The target is a BolA family transcriptional regulator from Cellvibrionales.

Target sequence: MMIEDVVASALRTALPDAEITVSLEGSHCSVTVVCDSFSGMRPVARQQKVYAPLMELISSGQLHAVNIDARTP

Starting antibody Fv, numbered sequentially along each chain: VH: QVQLVQSGAEVKKPGSSVKVSCKASGGTSSIIIISWVRQAPGQGLEWMGGIIINYGTTNYAQKFQGRVTITADESTSTAYMELSSLRSEDTAVYYCARFDLIKSAFEFWGQGTLVTVSS VL: DIVMTQSPDSLAVSLGERATINCKSSQSLSYELYKRNALAWYQQKPGQPPKLLIYWASNRASGVPDRFSGSGSGTDFTLTISSLQAEDVAVYYCQQNYQIPWTFGQGTKVEIK

A model of the two together, with the target as the first chain:
């Protein structure tokens, strides 16, 4: 699905050192981001950092629902 | 208001390469997704591959993997398709088309570029 | 690859009569996330690029007359032209956007009887 490629591309541009997996599961787009720079960040801050590059897609309605799993290696 | 303008027709010899350009302008979406679709004379439509101009992300049909290279210049909103090792069966009109994420369809098409491969 | 098969290959219809074109996919195009089918219809006249008519199986694109309608789900889809006009003489293509490579049907030529 093209939306998966767009989401992955946006995240890789914003978080170039991250390992990113995007999948469509049920009614949600699921995103897993593994990034060393999340060390020392609170869970809410990790979520916001992953969510920020997707905001335009969400506000325009191109991306409806997102599950975010943001972790360290 | 969206326009896709392609480079002009080309006549090529077998074994050579061709590079076709597609300049995108207009529209309200900041994400520009361009595909290349070809049509041999009297035949149907065949998707070759595409690019997300903003990110340089490419996808190719397996049939063309290794012979087609799709690139972009984001500063000019221009996509390029290069097809190498041309054969007579590559004679076709090559279209660029802009994919709309909400509609999940090719809403806008370029005018087409005729590439003729003959000895 | 998903094979898209249209029927008939050509049809001749009298002005003002109904034209019906069928499209069958080799696997389901139903997309659970959006509860929609990843199927589009295009019209192509000689010497012109394709023009989008229908997206998500049943939604008319901007500027497309009401006489064009799409229906179907899963693997079986239909394009209907309720009252054929002279300007509707063209080749019609269905296309799946479900998985790469994106594929088109072989086309259906519509002519005036």
């Amino acid at each position: 699905m093209m939306i998966e490629d767009v989401v992955a591309s946006a995240l890789r541009t914003a978080l170039p050192d991250a390992e990113i997996t995007v999948s469509l599961e049920g009614s949600h787009c699921s995103v897993t981001v593994v990034c060393d720079s999340f060390s020392g960040m609170r869970p809410v801050a990790r979520q916001q950092k992953v969510y920020a590059p997707l905001m335009e897609l969400i506000s325009s309605g191109q991306l409806h629902a997102v599950n975010i799993d943001a972790r360290t290696p | 208001q969206v326009q896709l303008v392609q480079s002009g027709a080309e006549v090529k010899k077998p074994g050579s390469s061709v590079k076709v350009s597609c300049k995108a302008s207009g529209g309200t979406s900041s994400i520009i997704i361009i595909s290349w679709v070809r049509q041999a004379p009297g035949q149907g439509l065949e998707w070759m591959g595409g690019i997300i101009i903003n990110y340089g992300t490419t996808n190719y049909a397996q049939k063309f993997q290794g012979r087609v290279t799709i690139t972009a210049d984001e500063s000019t909103s221009t996509a390029y398709m290069e097809l190498s090792s041309l054969r007579s069966e590559d004679t076709a009109v090559y279209y660029c088309a802009r994919f709309d994420l909400i509609k999940s369809a090719f809403e806008f098409w370029g005018q087409g570029t005729l590439v003729t491969v003959s000895s | 690859d998903i094979v898209m098969t249209q029927s008939p290959d050509s049809l001749a219809v009298s002005l003002g009569e109904r034209a019906t074109i069928n499209c069958k996919s080799s696997q389901s195009l139903s997309y659970e996330l959006y509860k929609r089918n990843a199927l589009a219809w295009y019209q192509q006249k000689p010497g012109q690029p394709p023009k989008l008519l229908i997206y998500w199986a049943s939604n008319r694109a901007s500027g497309v007359p009401d006489r064009f309608s799409g229906s179907g789900s899963g693997t079986d889809f239909t394009l209907t032209i309720s009252s054929l006009q002279a300007e509707d003489v063209a080749v019609y293509y269905c296309q799946q956007n479900y998985q790469i490579p994106w594929t088109f049907g072989q086309g259906t030529k519509v002519e005036i009887k």

All structures and binding effects here are model predictions, and experiments might show something different.

We begin by changing heavy Ile31 to Val and light Leu33 to Tyr. This variant should bind more tightly than the starting design. In CDR-H1, Ile31 only grazes target Val6 and Leu57, whereas the shorter Val rests against Val6. In CDR-L1, Leu33 lies against target Leu24, Ser27 and His28. Tyr keeps these contacts, reaches Cys29, and forms hydrogen bonds with the Gly26 backbone and with His64. A ring with a polar tip seems well suited to this partly polar patch, though the two changes share the credit. Both are carried forward in the running best.

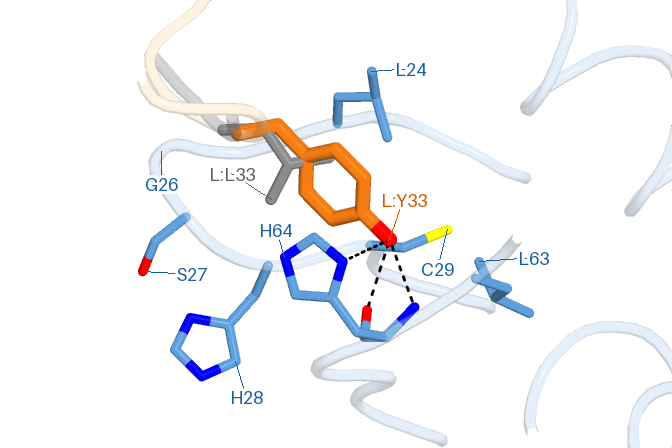
Light Leu33 to Tyr beside target Leu24, His28 and His64, with the old side chain gray, the new one orange and target residues blue. Here and below, any dashes link polar atoms that lie close in one sampled model; some don't hold up in repeat predictions, and the text doesn't count them.

The second step changes heavy Tyr55 to Phe and light Arg36 to Leu. Predicted binding is far weaker than for the running best, so neither is kept. Tyr55, in CDR-H2, normally lies on target Ser9, Ala10 and Thr13, while Arg36 has no stable contact. The model cannot place the variant reliably, which leaves the cause open.

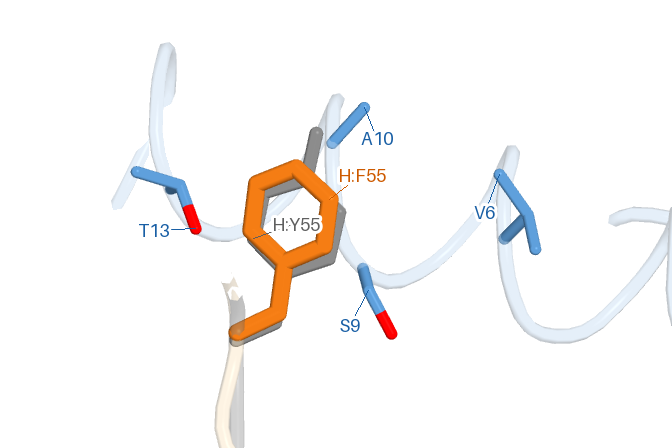
Heavy Tyr55 to Phe near target Ser9, Ala10 and Thr13, with the variant laid onto the earlier pose.

Once heavy Phe106 to Leu and light Ser30 to Tyr are introduced, the antibody becomes a tighter predicted binder. Neither position, in CDR-H3 and CDR-L1 respectively, touches the target consistently before or after. Contacts do not explain the gain, although an effect on loop shape is possible. This becomes the running best.

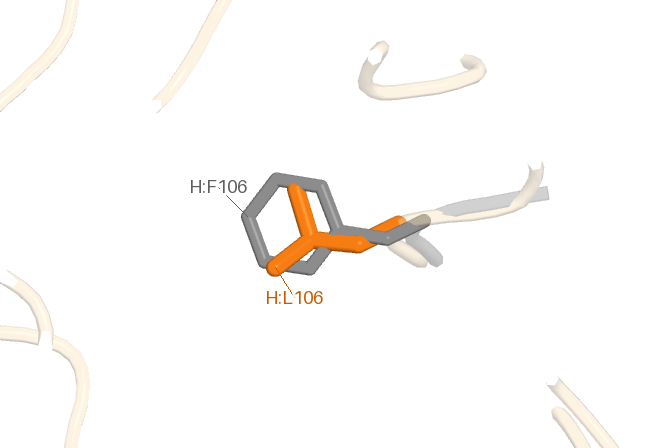
Heavy Phe106 to Leu, with no target residue close enough to draw.

Next come heavy Ile52 to Phe and heavy Phe99 to Tyr. The model says they greatly weaken the interface. Phe52 keeps the contacts of Ile with target Met2, Asp5 and Val6 and adds Ser9, while position 99 stays on Met2. Light Tyr34 trades target Met1 for a hydrogen bond to the Gln62 backbone. However, heavy Val31 leaves target Val6, and heavy Asn59 loses its hydrogen bond to Asp5. The added bulk may unsettle its neighbors, and both changes are dropped.

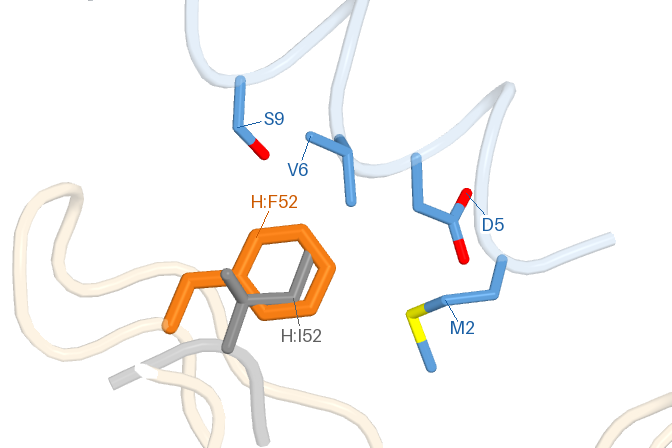
Heavy Ile52 to Phe among target Met2, Asp5, Val6 and Ser9.

A variant with heavy Ser30 to Gly and light Tyr34 to Leu should bind less tightly than the running best. Gly has no hydroxyl to continue the hydrogen bond from Ser30 to target Glu56. Leu34 gives up target Met1 and only brushes His64, and neighboring light Tyr33 loses one hydrogen bond to His64. Any of these losses could matter. The running best stands.

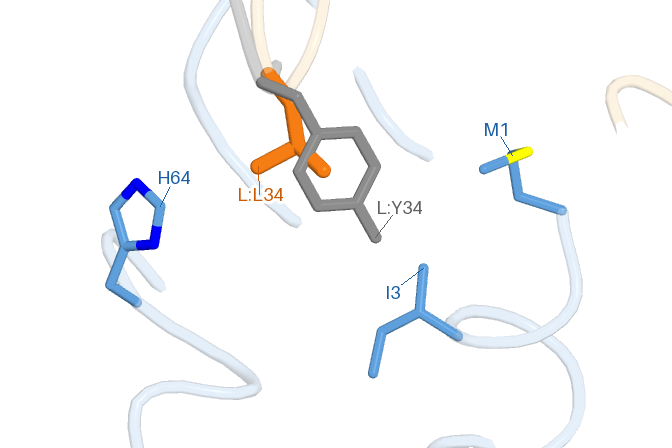
Light Tyr34 to Leu near target Met1, Ile3 and His64.

The sixth step pairs heavy Phe99 to Thr with light Tyr33 to Phe. Predicted binding falls sharply, and the pair is discarded. The small Thr no longer reaches target Met2, and heavy Ile52 loses that residue too. Phe33 still covers target Leu24 and Gly26 through Cys29, but all contact with His64 disappears. This suggests that the Tyr hydroxyl anchors the ring, though the loss at Met2 may also contribute.

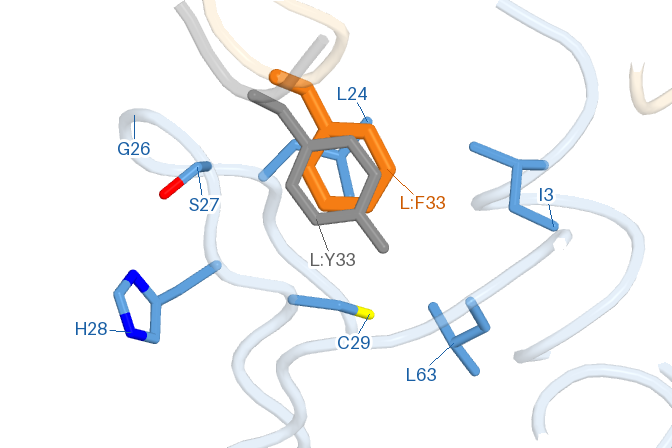
Light Tyr33 to Phe beside target Leu24 and Gly26 through Cys29.

Once heavy Tyr55 to Met and heavy Ile102 to Val are introduced, the antibody is expected to be a much weaker binder. Met55 covers target Ser9 and Ala10 but misses Thr13. Val102, in CDR-H3, retains the contact with target Gln62, and light Tyr34 gains a bond to that residue's backbone. Meanwhile, heavy Ile52 leaves target Met2 and Asp5, and heavy Leu101 leaves Ile3. Slimmer side chains appear to loosen packing beyond their own positions. Neither is kept.

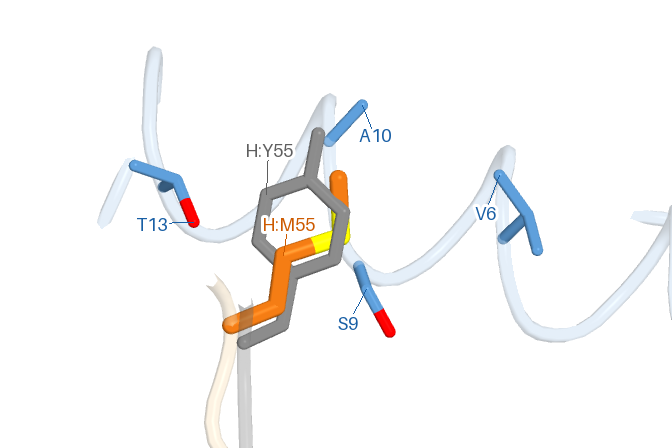
Heavy Tyr55 to Met near target Ser9, Ala10 and Thr13.

Now take heavy Ile33 to Gly with heavy Tyr55 to Ser. The model says the interface is greatly weakened. Gly33 loses target Met2 and barely reaches Met1. Ser55 hydrogen-bonds to target Ser9 but abandons Ala10 and Thr13, and heavy Thr57 loses its own bond to Ser9. The pose shifts, with heavy Ile52 and Phe99 moving from target Met2 to Met1. One new hydrogen bond probably cannot repay so much lost packing, and the running best is unchanged.

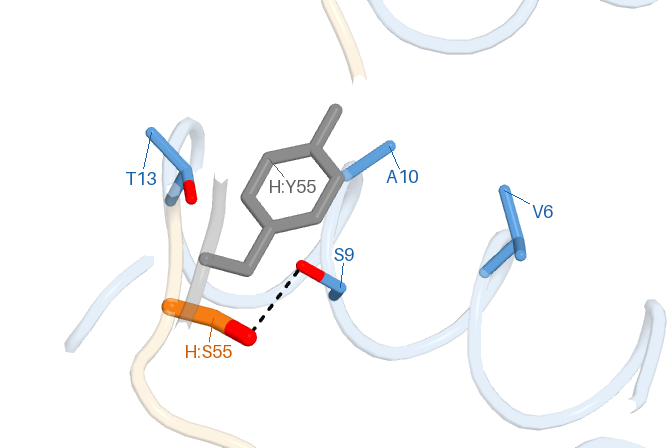
Heavy Tyr55 to Ser near target Ser9, Ala10 and Thr13.

The variant with heavy Val31 to Trp and light Tyr33 to Lys should bind far less tightly than the running best, and is set aside. It puts a large ring where Val meets target Val6, and a flexible, charged chain where Tyr spans target Leu24 to His64. Either could be disruptive, but no reliable pose emerges to tell us which.

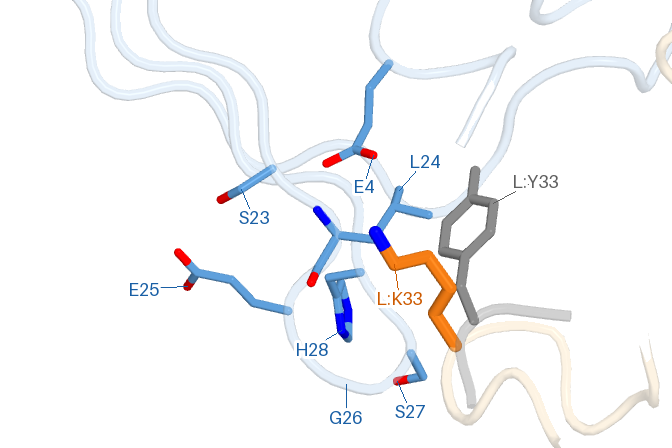
Light Tyr33 to Lys near target Leu24, Gly26 and His28, with the variant laid onto the earlier pose.

The tenth step changes heavy Tyr55 to Arg and heavy Ile102 to Thr. Predicted binding is weaker, so neither is carried forward. Arg only skims target Ser9, Arg12, Thr13 and Pro16, apparently a poor substitute for a flat ring on this helix. Thr102 replaces packing on target Gln62 with a hydrogen bond, and light Tyr34 bonds to the Gln62 backbone. Against these gains, heavy Thr57 loses its bond to target Ser9, and light Tyr33 loses its bond to Gly26 and one to His64.

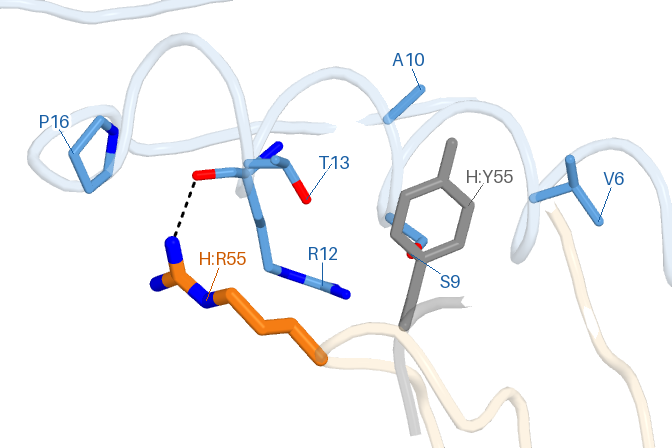
Heavy Tyr55 to Arg near target Ser9, Arg12, Thr13 and Pro16.

Once heavy Val31 to Tyr and light Glu32 to Ser are introduced, the antibody becomes a weaker predicted binder. Tyr31 keeps target Val6 and adds Leu57, while Ser32 only grazes Gly26 and Ser27, where Glu sat against Gly26. Either the shorter light side chain or the bulkier heavy one could be responsible. Reaching an extra residue does not guarantee a gain, and the pair is dropped.

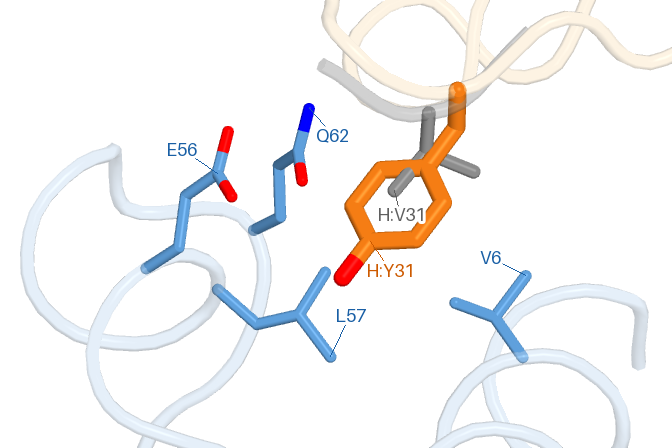
Heavy Val31 to Tyr near target Val6 and Leu57.

Consider light Tyr31 to Lys with light Asn59 to Thr. The model says they strengthen the interface. Tyr31 lay on target Met1, whereas Lys hardly touches Met2. Position 59, in CDR-L2, has no lasting contact either way. Heavy Ile33 and Ile52 switch from target Met2 to Met1, and heavy Asn59 exchanges its hydrogen bond to Asp5 for packing on Met1. Removing the ring may free Met1 to settle against the heavy chain, although that change is not tested alone. This is the new running best.

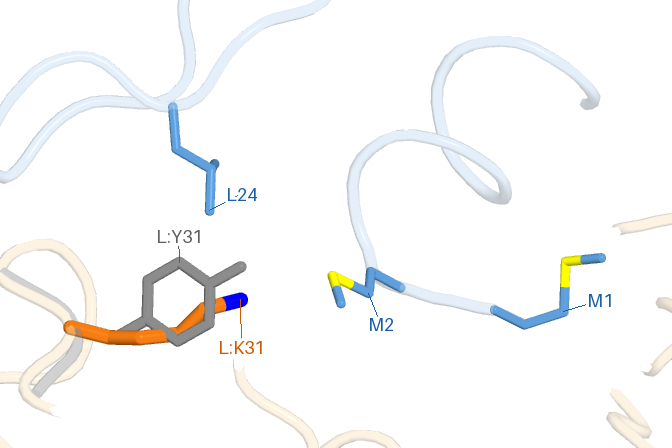
Light Tyr31 to Lys near target Met1, Met2 and Leu24.

The variant with heavy Ile53 to Val and light Ile100 to Glu should bind about as well as the running best. Heavy position 53 stays out of steady contact. In CDR-L3, Ile100 lightly touches target Met1, Met2 and Asp5. Glu gains a hydrogen bond to the Met1 backbone but brings its negative charge near that of Asp5, and the effects may cancel. The running best stays.

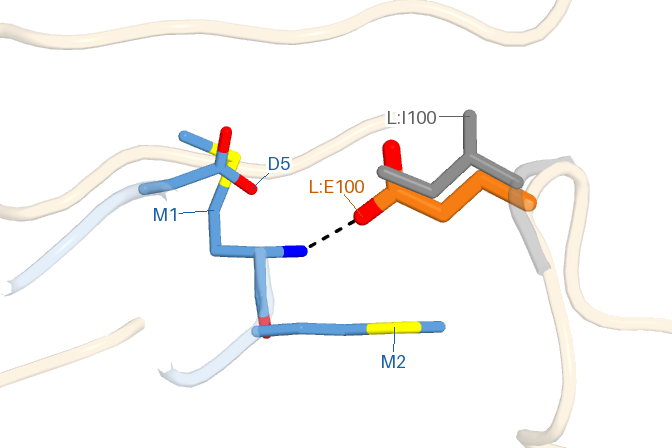
Light Ile100 to Glu beside target Met1, Met2 and Asp5.

The next step combines heavy Thr28 to Ser with light Ile100 to Glu. Predicted binding is about level with the running best. Neither Thr nor Ser at heavy position 28 holds the target, though heavy Thr57 now meets target Met1. Glu100 again bonds to the Met1 backbone while sitting near Asp5, which supports the idea of an even trade. Neither change is adopted.

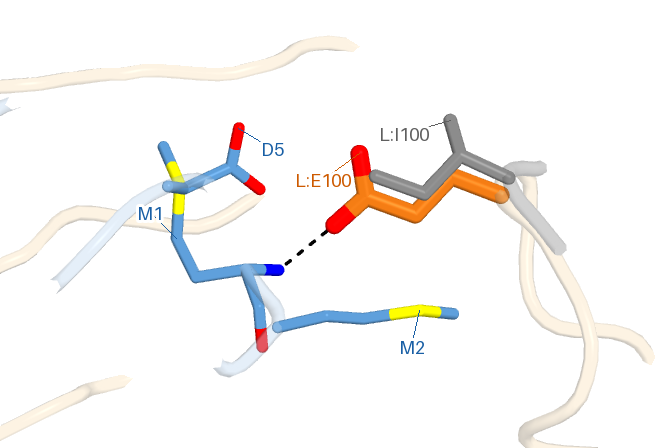
Light Ile100 to Glu with target Met1, Met2 and Asp5.

Once light Glu32 to Ser and light Tyr33 to Lys are introduced, the antibody is predicted to be a far weaker binder. Ser32 loses target Gly26, and Lys33 retains only Leu24, with none of the hydrogen bonds of Tyr. Heavy Leu101 and light Lys31 and Tyr34 pick up target Met2, but heavy Val31, Ile52 and Asn59 lose Val6, Asp5 and Met1, respectively. Losing the CDR-L1 anchor plausibly disturbs both chains, and the pair is dropped.

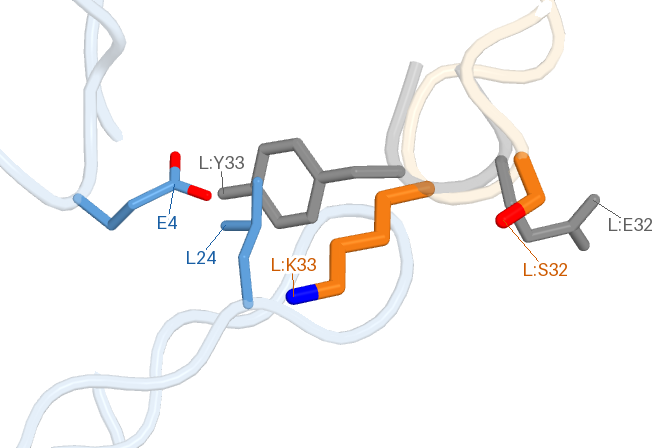
Light Glu32 to Ser and Tyr33 to Lys near target Glu4 and Leu24, with the old binder laid onto the new pose.

The best design overall comes from the twelfth step. It carries heavy Val31 and Leu106 with light Tyr30, Lys31, Tyr33 and Thr59. It is predicted to bind far better than the start, with a confidently modelled interface.

Final sequence: VH: QVQLVQSGAEVKKPGSSVKVSCKASGGTSSVIIISWVRQAPGQGLEWMGGIIINYGTTNYAQKFQGRVTITADESTSTAYMELSSLRSEDTAVYYCARFDLIKSALEFWGQGTLVTVSS VL: DIVMTQSPDSLAVSLGERATINCKSSQSLYKEYYKRNALAWYQQKPGQPPKLLIYWASTRASGVPDRFSGSGSGTDFTLTISSLQAEDVAVYYCQQNYQIPWTFGQGTKVEIK

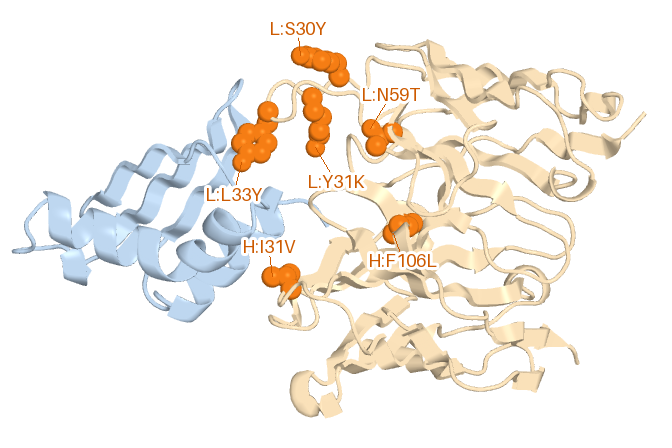
The final complex, with the target pale blue, the binder pale orange and the side chains that differ from the start as orange spheres.

What does this target want? Remembering that every step paired two changes, the predictions favor two tyrosine anchors. Light Tyr33 covers target Leu24 and Ser27 through Cys29 and hydrogen-bonds to Gly26 and His64, with light Glu32 beside it on Gly26. Heavy Tyr55 lies along target Ser9, Ala10 and Thr13. Every variant replacing either tyrosine fares worse, even with Phe.

Between these anchors, the predictions favor aliphatic side chains at heavy Val31, Ile33, Ile52, Leu101 and Ile102, against target Met1, Ile3, Val6 and Gln62. Light Trp102 covers target Met1 and Met2. Small hydroxyl side chains supply hydrogen bonds, from heavy Ser29, Ser30 and Thr57 to target Gln62, Glu56 and Ser9, respectively.

The predictions lean against large rings at heavy positions 31 and 52, Gly at heavy 30 or 33, replacing heavy Phe99, and shortening light Glu32. An acidic side chain beside target Asp5 brings no predicted gain.